An arginine on a helix of the cell division protein SepF, from a Thermoplasmata archaeon, marked the binding site, where it faced a cluster of acidic side chains on a 75-residue helical minibinder. Nothing was tested at the bench, so all structures and changes in binding described here were computed.

Target sequence: MAKSGILRRHHGAETLEEGSFLDLGAMGFEGEDSPLGSRGTVRMAEVLRYEDVGTYSKLAYQGDIVVLDYTSIANDQVAMRRMSLDLKNVSKDIGGDVAGIAKNLICITPAGVRVDRQKLRPTL

Starting binder: MSVIEYFVENILTMTELEKRAVLRELEKRGLVEDAFDAFEAEFESGTEEGKAKWMAFVLTFLNFDEDDYQRLKNQ

Structure prediction before any mutation:
């Protein structure tokens, strides 16, 4: 069975019957049905040009939380306008969220994860 | 004074709730693009205040979420 079954290449191309592929990993043996859900990763990404936003947004579609550092474009009003509009569309499309979380950092979350806009503060 | 002129004049002293309320009103009136244009003109003025106004607007726009606004308003 070609390519099939090899863990390192389990996501390889595809093809057949074997199926195997039959995908033992995709069957959720590793707790994907658990109350904790699937694991995702938090990714830190530097935005140097507007086009970088689209590349990193793909990670949120795959289930990661992405933190964009936009320091390099923060004074480019055209890039910031385009980025903000596109990130709004991404958040609507994936059912996640988009919000600024600190100076020059925007967080994009996948479906099921929200950014609470209210900062937690110590009780005084 | 128009809603946009009010927003441009006052954005740096508004609370988060006030900024969200004004933005929500601009969206209801179909004026968000006009607001982008007005705040870009503030950036293009070259002053530090104008640049701060533009960034405050962009971040208000990015952070806005209707459900979050309703939760914040009800506190």
């Amino acid at each position: 069975m070609a390519k099939s079954g090899i863990l390192r290449r389990h996501h390889g191309a595809e093809t057949l019957e074997e199926g195997s592929f039959l995908d033992l990993g995709a069957m959720g043996f590793e707790g994907e049905d658990s109350p904790l859900g699937s694991r995702g990763t938090v990714r830190m990404a530097e935005v140097l040009r507007y086009e970088d936003v689209g590349t990193y947004s793909k990670l949120a579609y795959q289930g990661d939380i992405v933190v964009l550092d936009y320091t390099s474009i923060a004074n480019d009003q055209v890039a910031m306008r385009r980025m903000s509009l596109d990130l709004k569309n991404v958040s609507k499309d994936i059912g996640g969220d988009v919000a600024g979380i600190a100076k020059n950092l925007i967080c994009i979350t996948p479906a099921g994860v929200r950014v609470d806009r209210q900062k937690l503060r110590p009780t005084l | 004074m128009s809603v946009i002129e009010y927003f441009v004049e006052n954005i740096l002293t508004m609370t988060e709730l006030e900024k969200r309320a004004v933005l929500r009103e601009l969206e209801k009136r179909g004026l968000v693009e006009d607001a982008f244009d007005a705040f870009e003109a503030e950036f293009e003025s070259g002053t530090e205040e104008g640049k701060a106004k533009w960034m405050a607007f962009v971040l208000t726009f990015l952070n806005f979420d209707e459900d979050d606004y309703q939760r914040l308003k009800n506190q």

That arginine, target R81, formed salt bridges with E33, D37 and E40 on binder helix 3. Binder helix 4 lay along target residues A74 to K88 and reached a strand at G100, while helix 5 met the target loop containing D116 and R117. Each candidate was built from, and compared with, the best design at that point, called the template.

## Candidate 1

D37Y/W54L ranked better than the starting binder and became the template. On helix 3, Y37 replaced a salt bridge to target R81 with packing against the same arginine, whose flat guanidinium group suits an aromatic partner. On helix 4, W54 had spanned target A74 to Q77 and M80, whereas the smaller L54 touched only Q77. Binder E33 left R81 for target L85, and binder F36 gained contact with target S84. Helix 3 may have seated better, but neither edit could be credited alone.

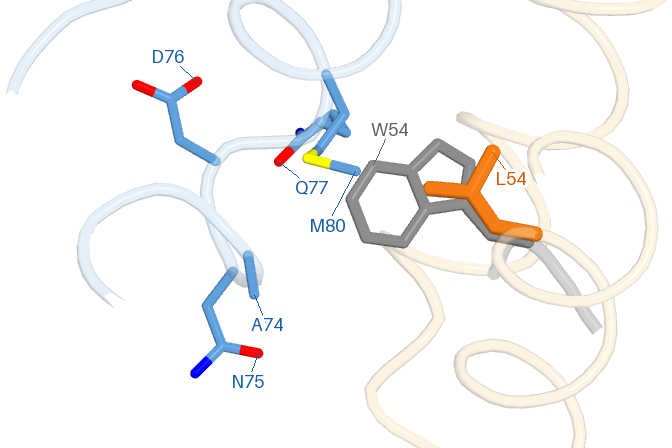
W54L beside target A74, N75, D76, Q77 and M80, with the old side chain gray, the new one orange and target residues blue. Only one of the repeated predictions is pictured each time, with dashes for its possible hydrogen bonds; the text counts only contacts that most of the models share.

## Candidate 2

Y37D/D68Y was expected to reduce affinity sharply. In the template, Y37 lay against target R81, and D68 on helix 5 against target R117. The candidate could not be placed reliably on the target, so no new contacts were available to explain the loss.

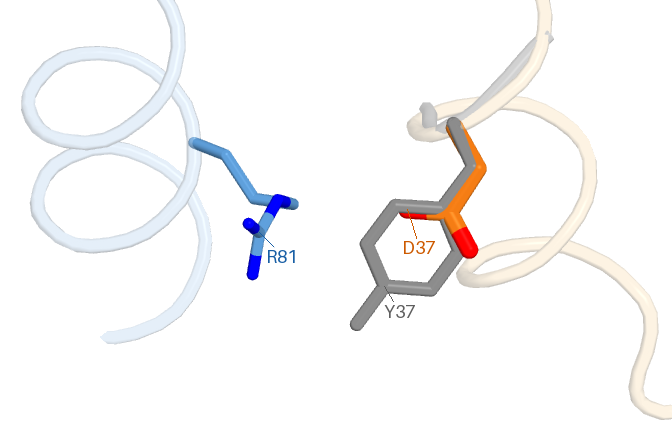
Y37D near target R81, with the candidate overlaid on the template's pose.

## Candidate 3

With F43Y/F61W, predicted binding was much weaker. Y43 on helix 3 kept target Q77 but lost N75, while W61 on helix 4 retained the contacts with target S84, L85 and K88. Binder E33 and F36 both lost L85, and F36 also lost S84, suggesting that one or both larger side chains displaced helix 3.

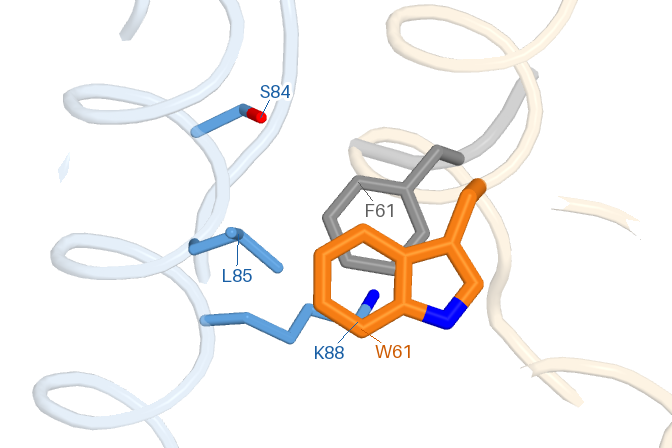
F61W beside target S84, L85 and K88.

## Candidate 4

F61Y/D68E scored about level with the template and was not carried forward. Y61 preserved the phenylalanine's packing on the target helix, and E68 still rested against target R117. Binder R71 lost its salt bridge to target D116, but together these conservative edits appeared to be tolerated.

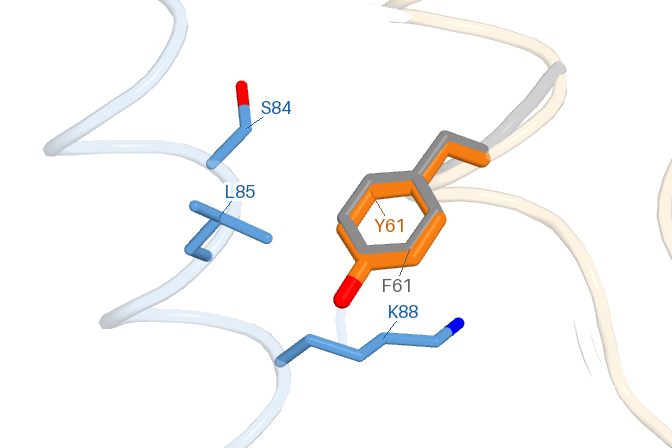
F61Y with target S84, L85 and K88.

## Candidate 5

For E44H/N63D, the predicted effect was strongly negative. On helix 3, H44 gave up the glutamate's hydrogen bond to target Q77 and only grazed that residue. On helix 4, D63 kept the hydrogen bonds to target G100 and R117 but lost packing against A99. Either the missing bond to Q77 or a new charge beside the target backbone could have been costly.

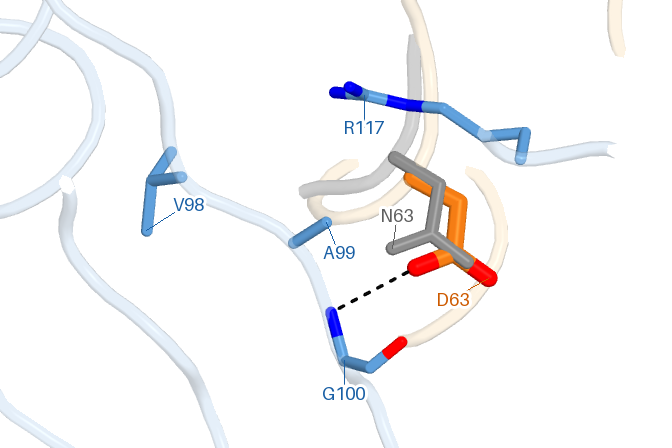
N63D among target V98, A99, G100 and R117.

## Candidate 6

D68Q/R71P ranked far worse. Both positions lay on helix 5, where D68 had touched target R117, and R71 had paired with target D116 and contacted Q118. No dependable binding arrangement emerged. Proline removed the positive charge and may also have distorted the helix.

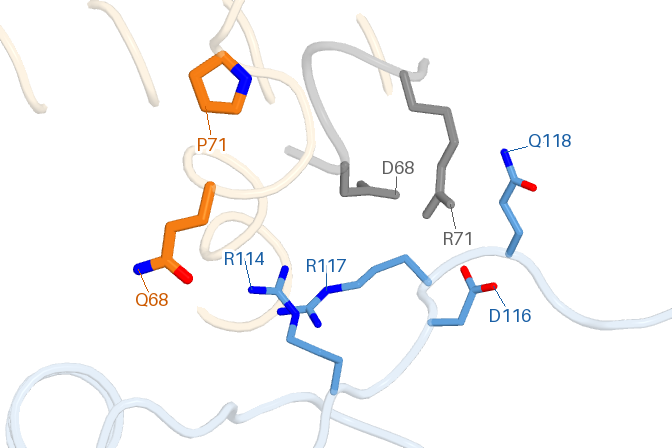
D68Q/R71P superimposed on the template's pose, near target R114, D116, R117 and Q118.

## Candidate 7

F43L/L54Y scored far below the template. The F43 ring had covered target N75 and Q77, which L43 scarcely reached. Y54, like the leucine it replaced, contacted only Q77, so its extra bulk added no partner. Lost aromatic packing at position 43 was a plausible cause, although crowding at 54 was not excluded.

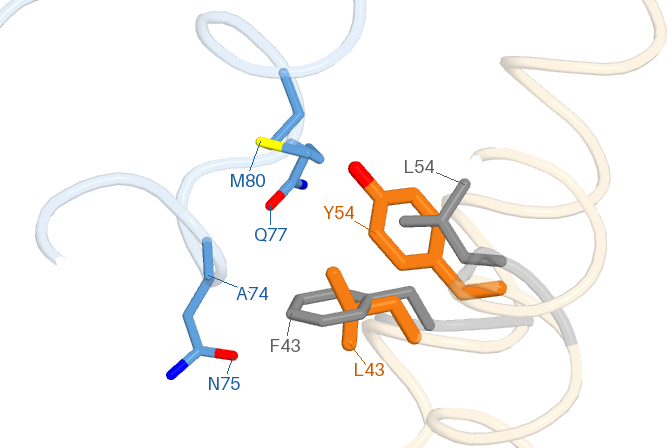
F43L/L54Y beside target A74, N75, Q77 and M80.

## Candidate 8

F61S/N63Y was expected to reduce affinity greatly, and its position on the target was uncertain. Serine offered little to replace the F61 ring against target S84, L85 and K88. Tyrosine was probably a poor substitute for the compact N63 amide, which had hydrogen-bonded to the backbone of target G100.

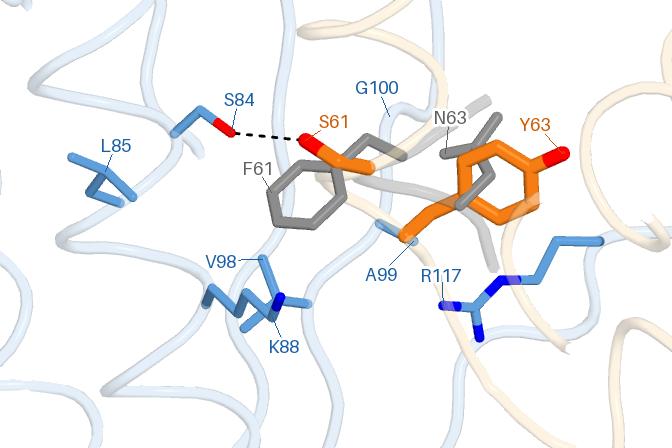
F61S/N63Y with target S84, L85, K88, A99, G100 and R117.

## Candidate 9

Predicted binding of E44D/F61Y was much weaker. D44 still hydrogen-bonded to target Q77, and Y61 kept its neighbours on the target helix. However, binder E33 lost target L85, and binder L62 lost its backbone hydrogen bond to target K88 while gaining contact with L87. Because F61Y had been tolerated in candidate 4, the shorter acid or the combination was the likelier cause.

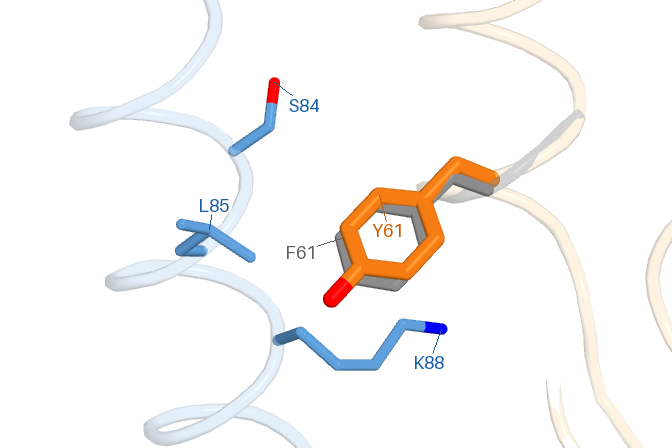
F61Y against target S84, L85 and K88.

## Candidate 10

E40W/F43H had a large negative predicted effect. E40 had lain against target Q77 and formed a salt bridge with R81, while F43 had covered target N75 and Q77. The edits removed the charge from one position and put a smaller, polar ring at the other, but the modelled complex was too uncertain to show the consequences.

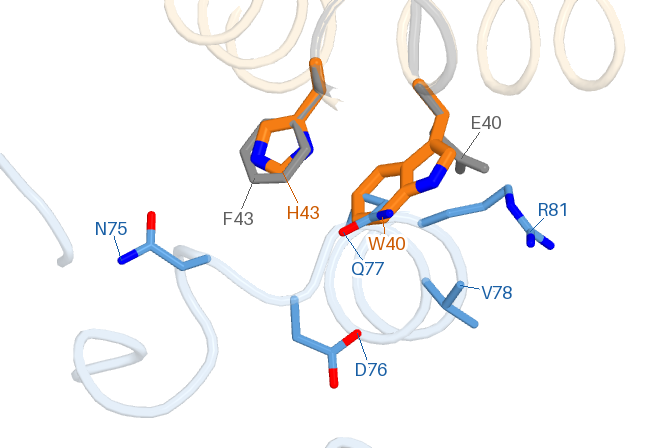
E40W/F43H overlaid on the template's pose, beside target N75, Q77 and R81.

## Candidate 11

R20Y/D68Y was expected to enhance affinity, and both edits joined the template. Where D68 had touched only target R117, Y68 extended to Q118, and binder D65 also came to rest against R117. A neutral ring could plausibly cover more of this loop while removing an acid from near target D116. Position 20, on helix 2, only brushed R117 before and after. The contacts therefore pointed to Y68, although it was not tested alone and had fared badly alongside Y37D in candidate 2.

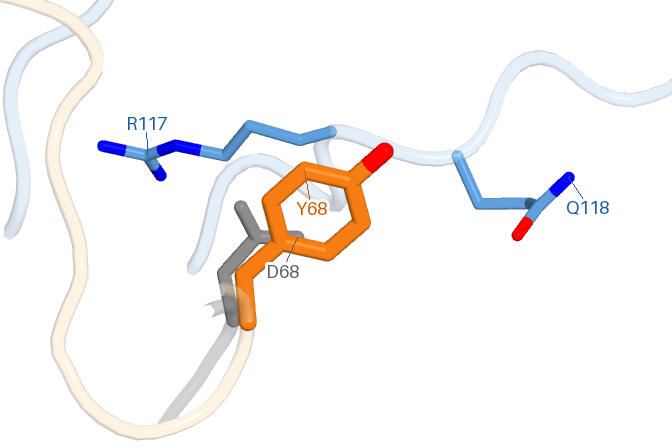
D68Y beside target R117 and Q118.

## Candidate 12

F36V/F61L ranked far worse than the new template. F36 on helix 3 and F61 on helix 4 had converged on target S84 and L85, with F36 also touching target R81. The candidate had no trustworthy placement. Both replacements were hydrophobic, which suggested that size or ring shape mattered at one or both positions.

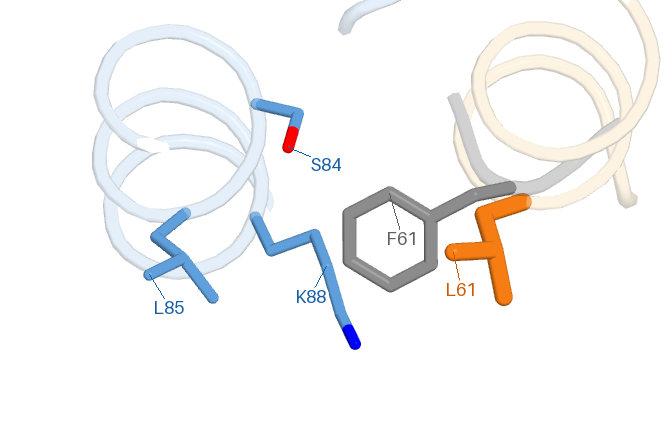
F61L with target S84, L85 and K88.

## Candidate 13

E40D/F61Y scored below the template. D40 retained the salt bridge to target R81 and the contact with Q77, but no longer packed against the arginine. Y61 reproduced the contacts of F61. The extra methylene of glutamate may thus have contributed packing beyond the charge pairing.

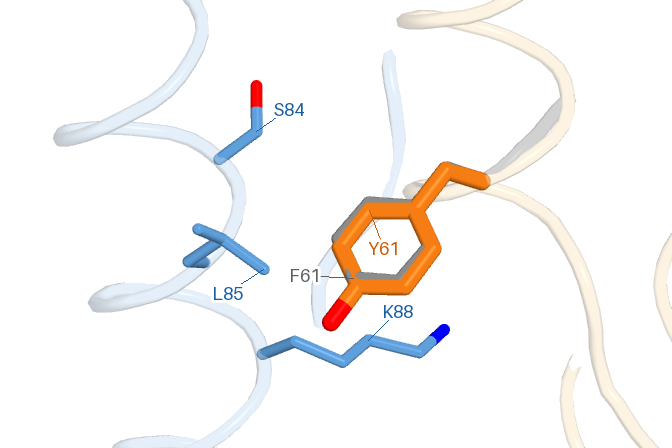
F61Y next to target S84, L85 and K88.

## Candidate 14

With E40W/Y68T, predicted binding was far weaker. W40 abandoned target R81 and lay against N75, D76 and Q77, while T68 lost target Q118 and hardly reached R117. Binder E33 took over the salt bridge to R81, and helix 3 lost its contacts with target S84 and L85. This pattern suggested a shifted helix as well as a looser hold on the loop.

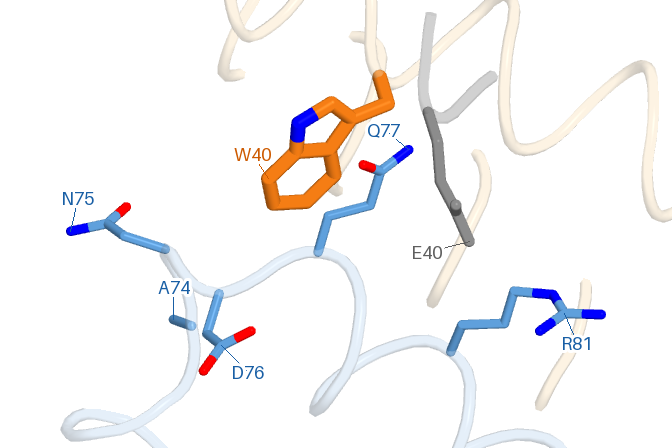
E40W among target A74, N75, D76, Q77 and R81.

## Candidate 15

The predicted effect of E40F/F61Y was strongly negative. F40 still lay against target Q77 and R81 but could not form the salt bridge. As in candidate 9, binder E33 lost target L85 and binder L62 lost its backbone bond to target K88. Candidate 13 differed only in having aspartate at position 40 and fell less, which implied that charge mattered more there than packing.

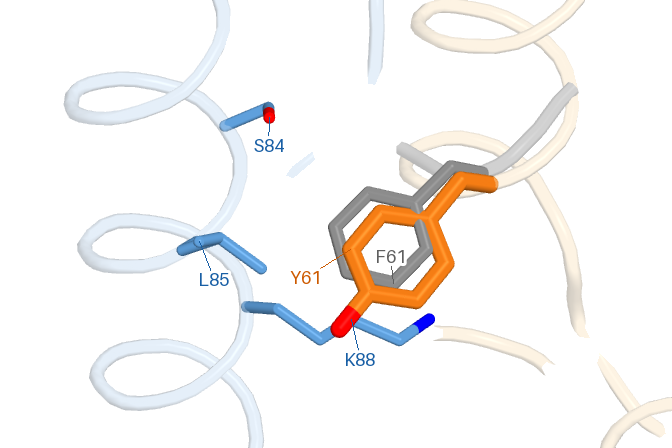
F61Y alongside target S84, L85 and K88.

## Candidate 17's predecessorF61Q/N63K scored far below the template and gave no reliable complex. Glutamine replaced the ring that had rested on target S84, L85 and K88 with a flexible polar chain. Lysine removed the amide bonded to target G100 and may have introduced repulsion from target R117.

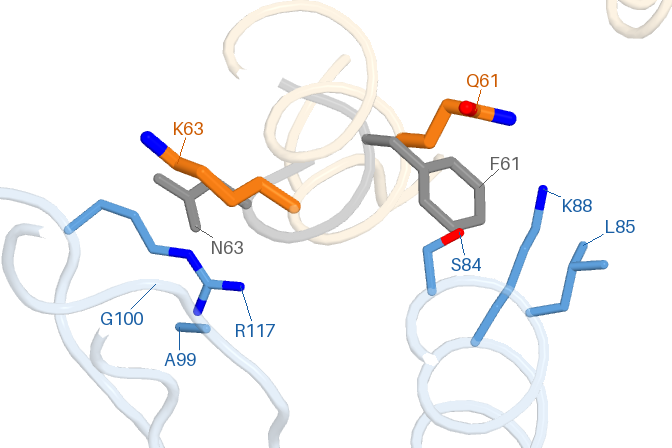
F61Q/N63K with target S84, L85, K88, A99, G100 and R117.

## Candidate 17

F61H/Y68E ranked worse. H61 kept the contacts of F61 and added a hydrogen bond to target S84. E68 lost target Q118 and placed a negative charge near D116, while binder R71 lost its salt bridge to D116 and binder D65 lost contact with target R117. The disturbed loop contacts offered the clearer explanation, although a more polar ring at position 61 may also have contributed.

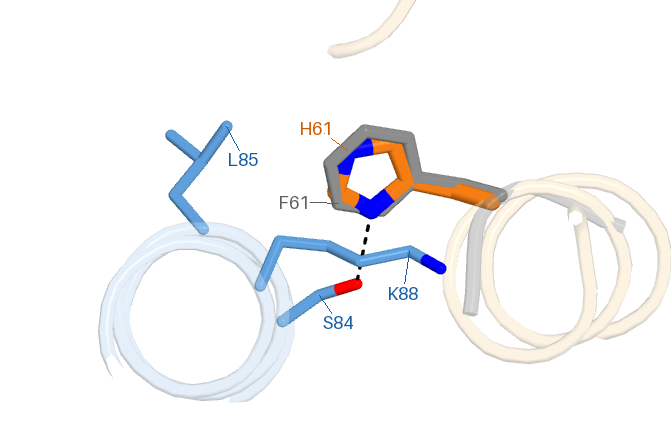
F61H beside target S84, L85 and K88.

## Final design and target preferences

Candidate 11, carrying R20Y/D37Y/W54L/D68Y, was the best design overall. It ranked far better than the starting binder, and its interface was predicted with confidence.

Final binder: MSVIEYFVENILTMTELEKYAVLRELEKRGLVEDAFYAFEAEFESGTEEGKAKLMAFVLTFLNFDEDYYQRLKNQ

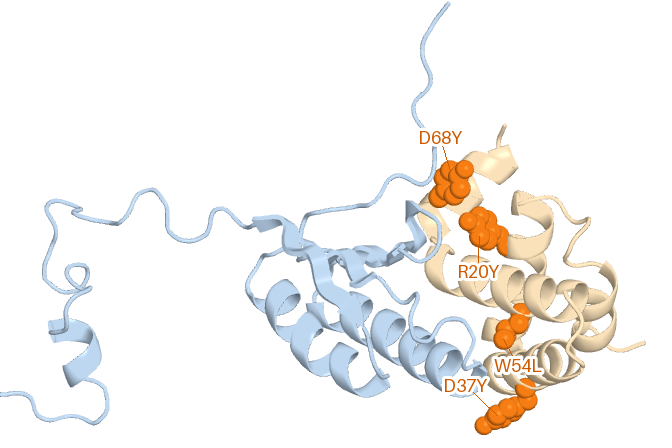
The whole final complex, with the target pale blue, the binder pale orange and side chains that differ from the start as orange spheres.

Because edits came in pairs, preferences at single positions remained inferences. Around target R81, the predictions favored a glutamate at binder position 40, supplying both charge and packing, with aromatic rings at 36 and 37. Near target N75 and Q77, they favored binder F43, a hydrogen-bonding E44 and a compact L54. Target S84, L85 and K88 were well served by phenylalanine at binder position 61, with tyrosine tolerated in one pairing, and by backbone hydrogen bonds from binder residues 61, 62 and 64 to K88. The target strand at G100 suited the small, neutral amide of binder N63, and the target loop from D116 to Q118 suited binder Y68 together with a positive R71.

The predictions disfavored candidates that shortened the acids at binder positions 40 and 44 or exchanged them for rings, replaced F36, F43 or N63, or put tryptophan or a non-aromatic side chain at 61. On helix 5, they argued against proline at 71 and against trading Y68 for a small or acidic residue.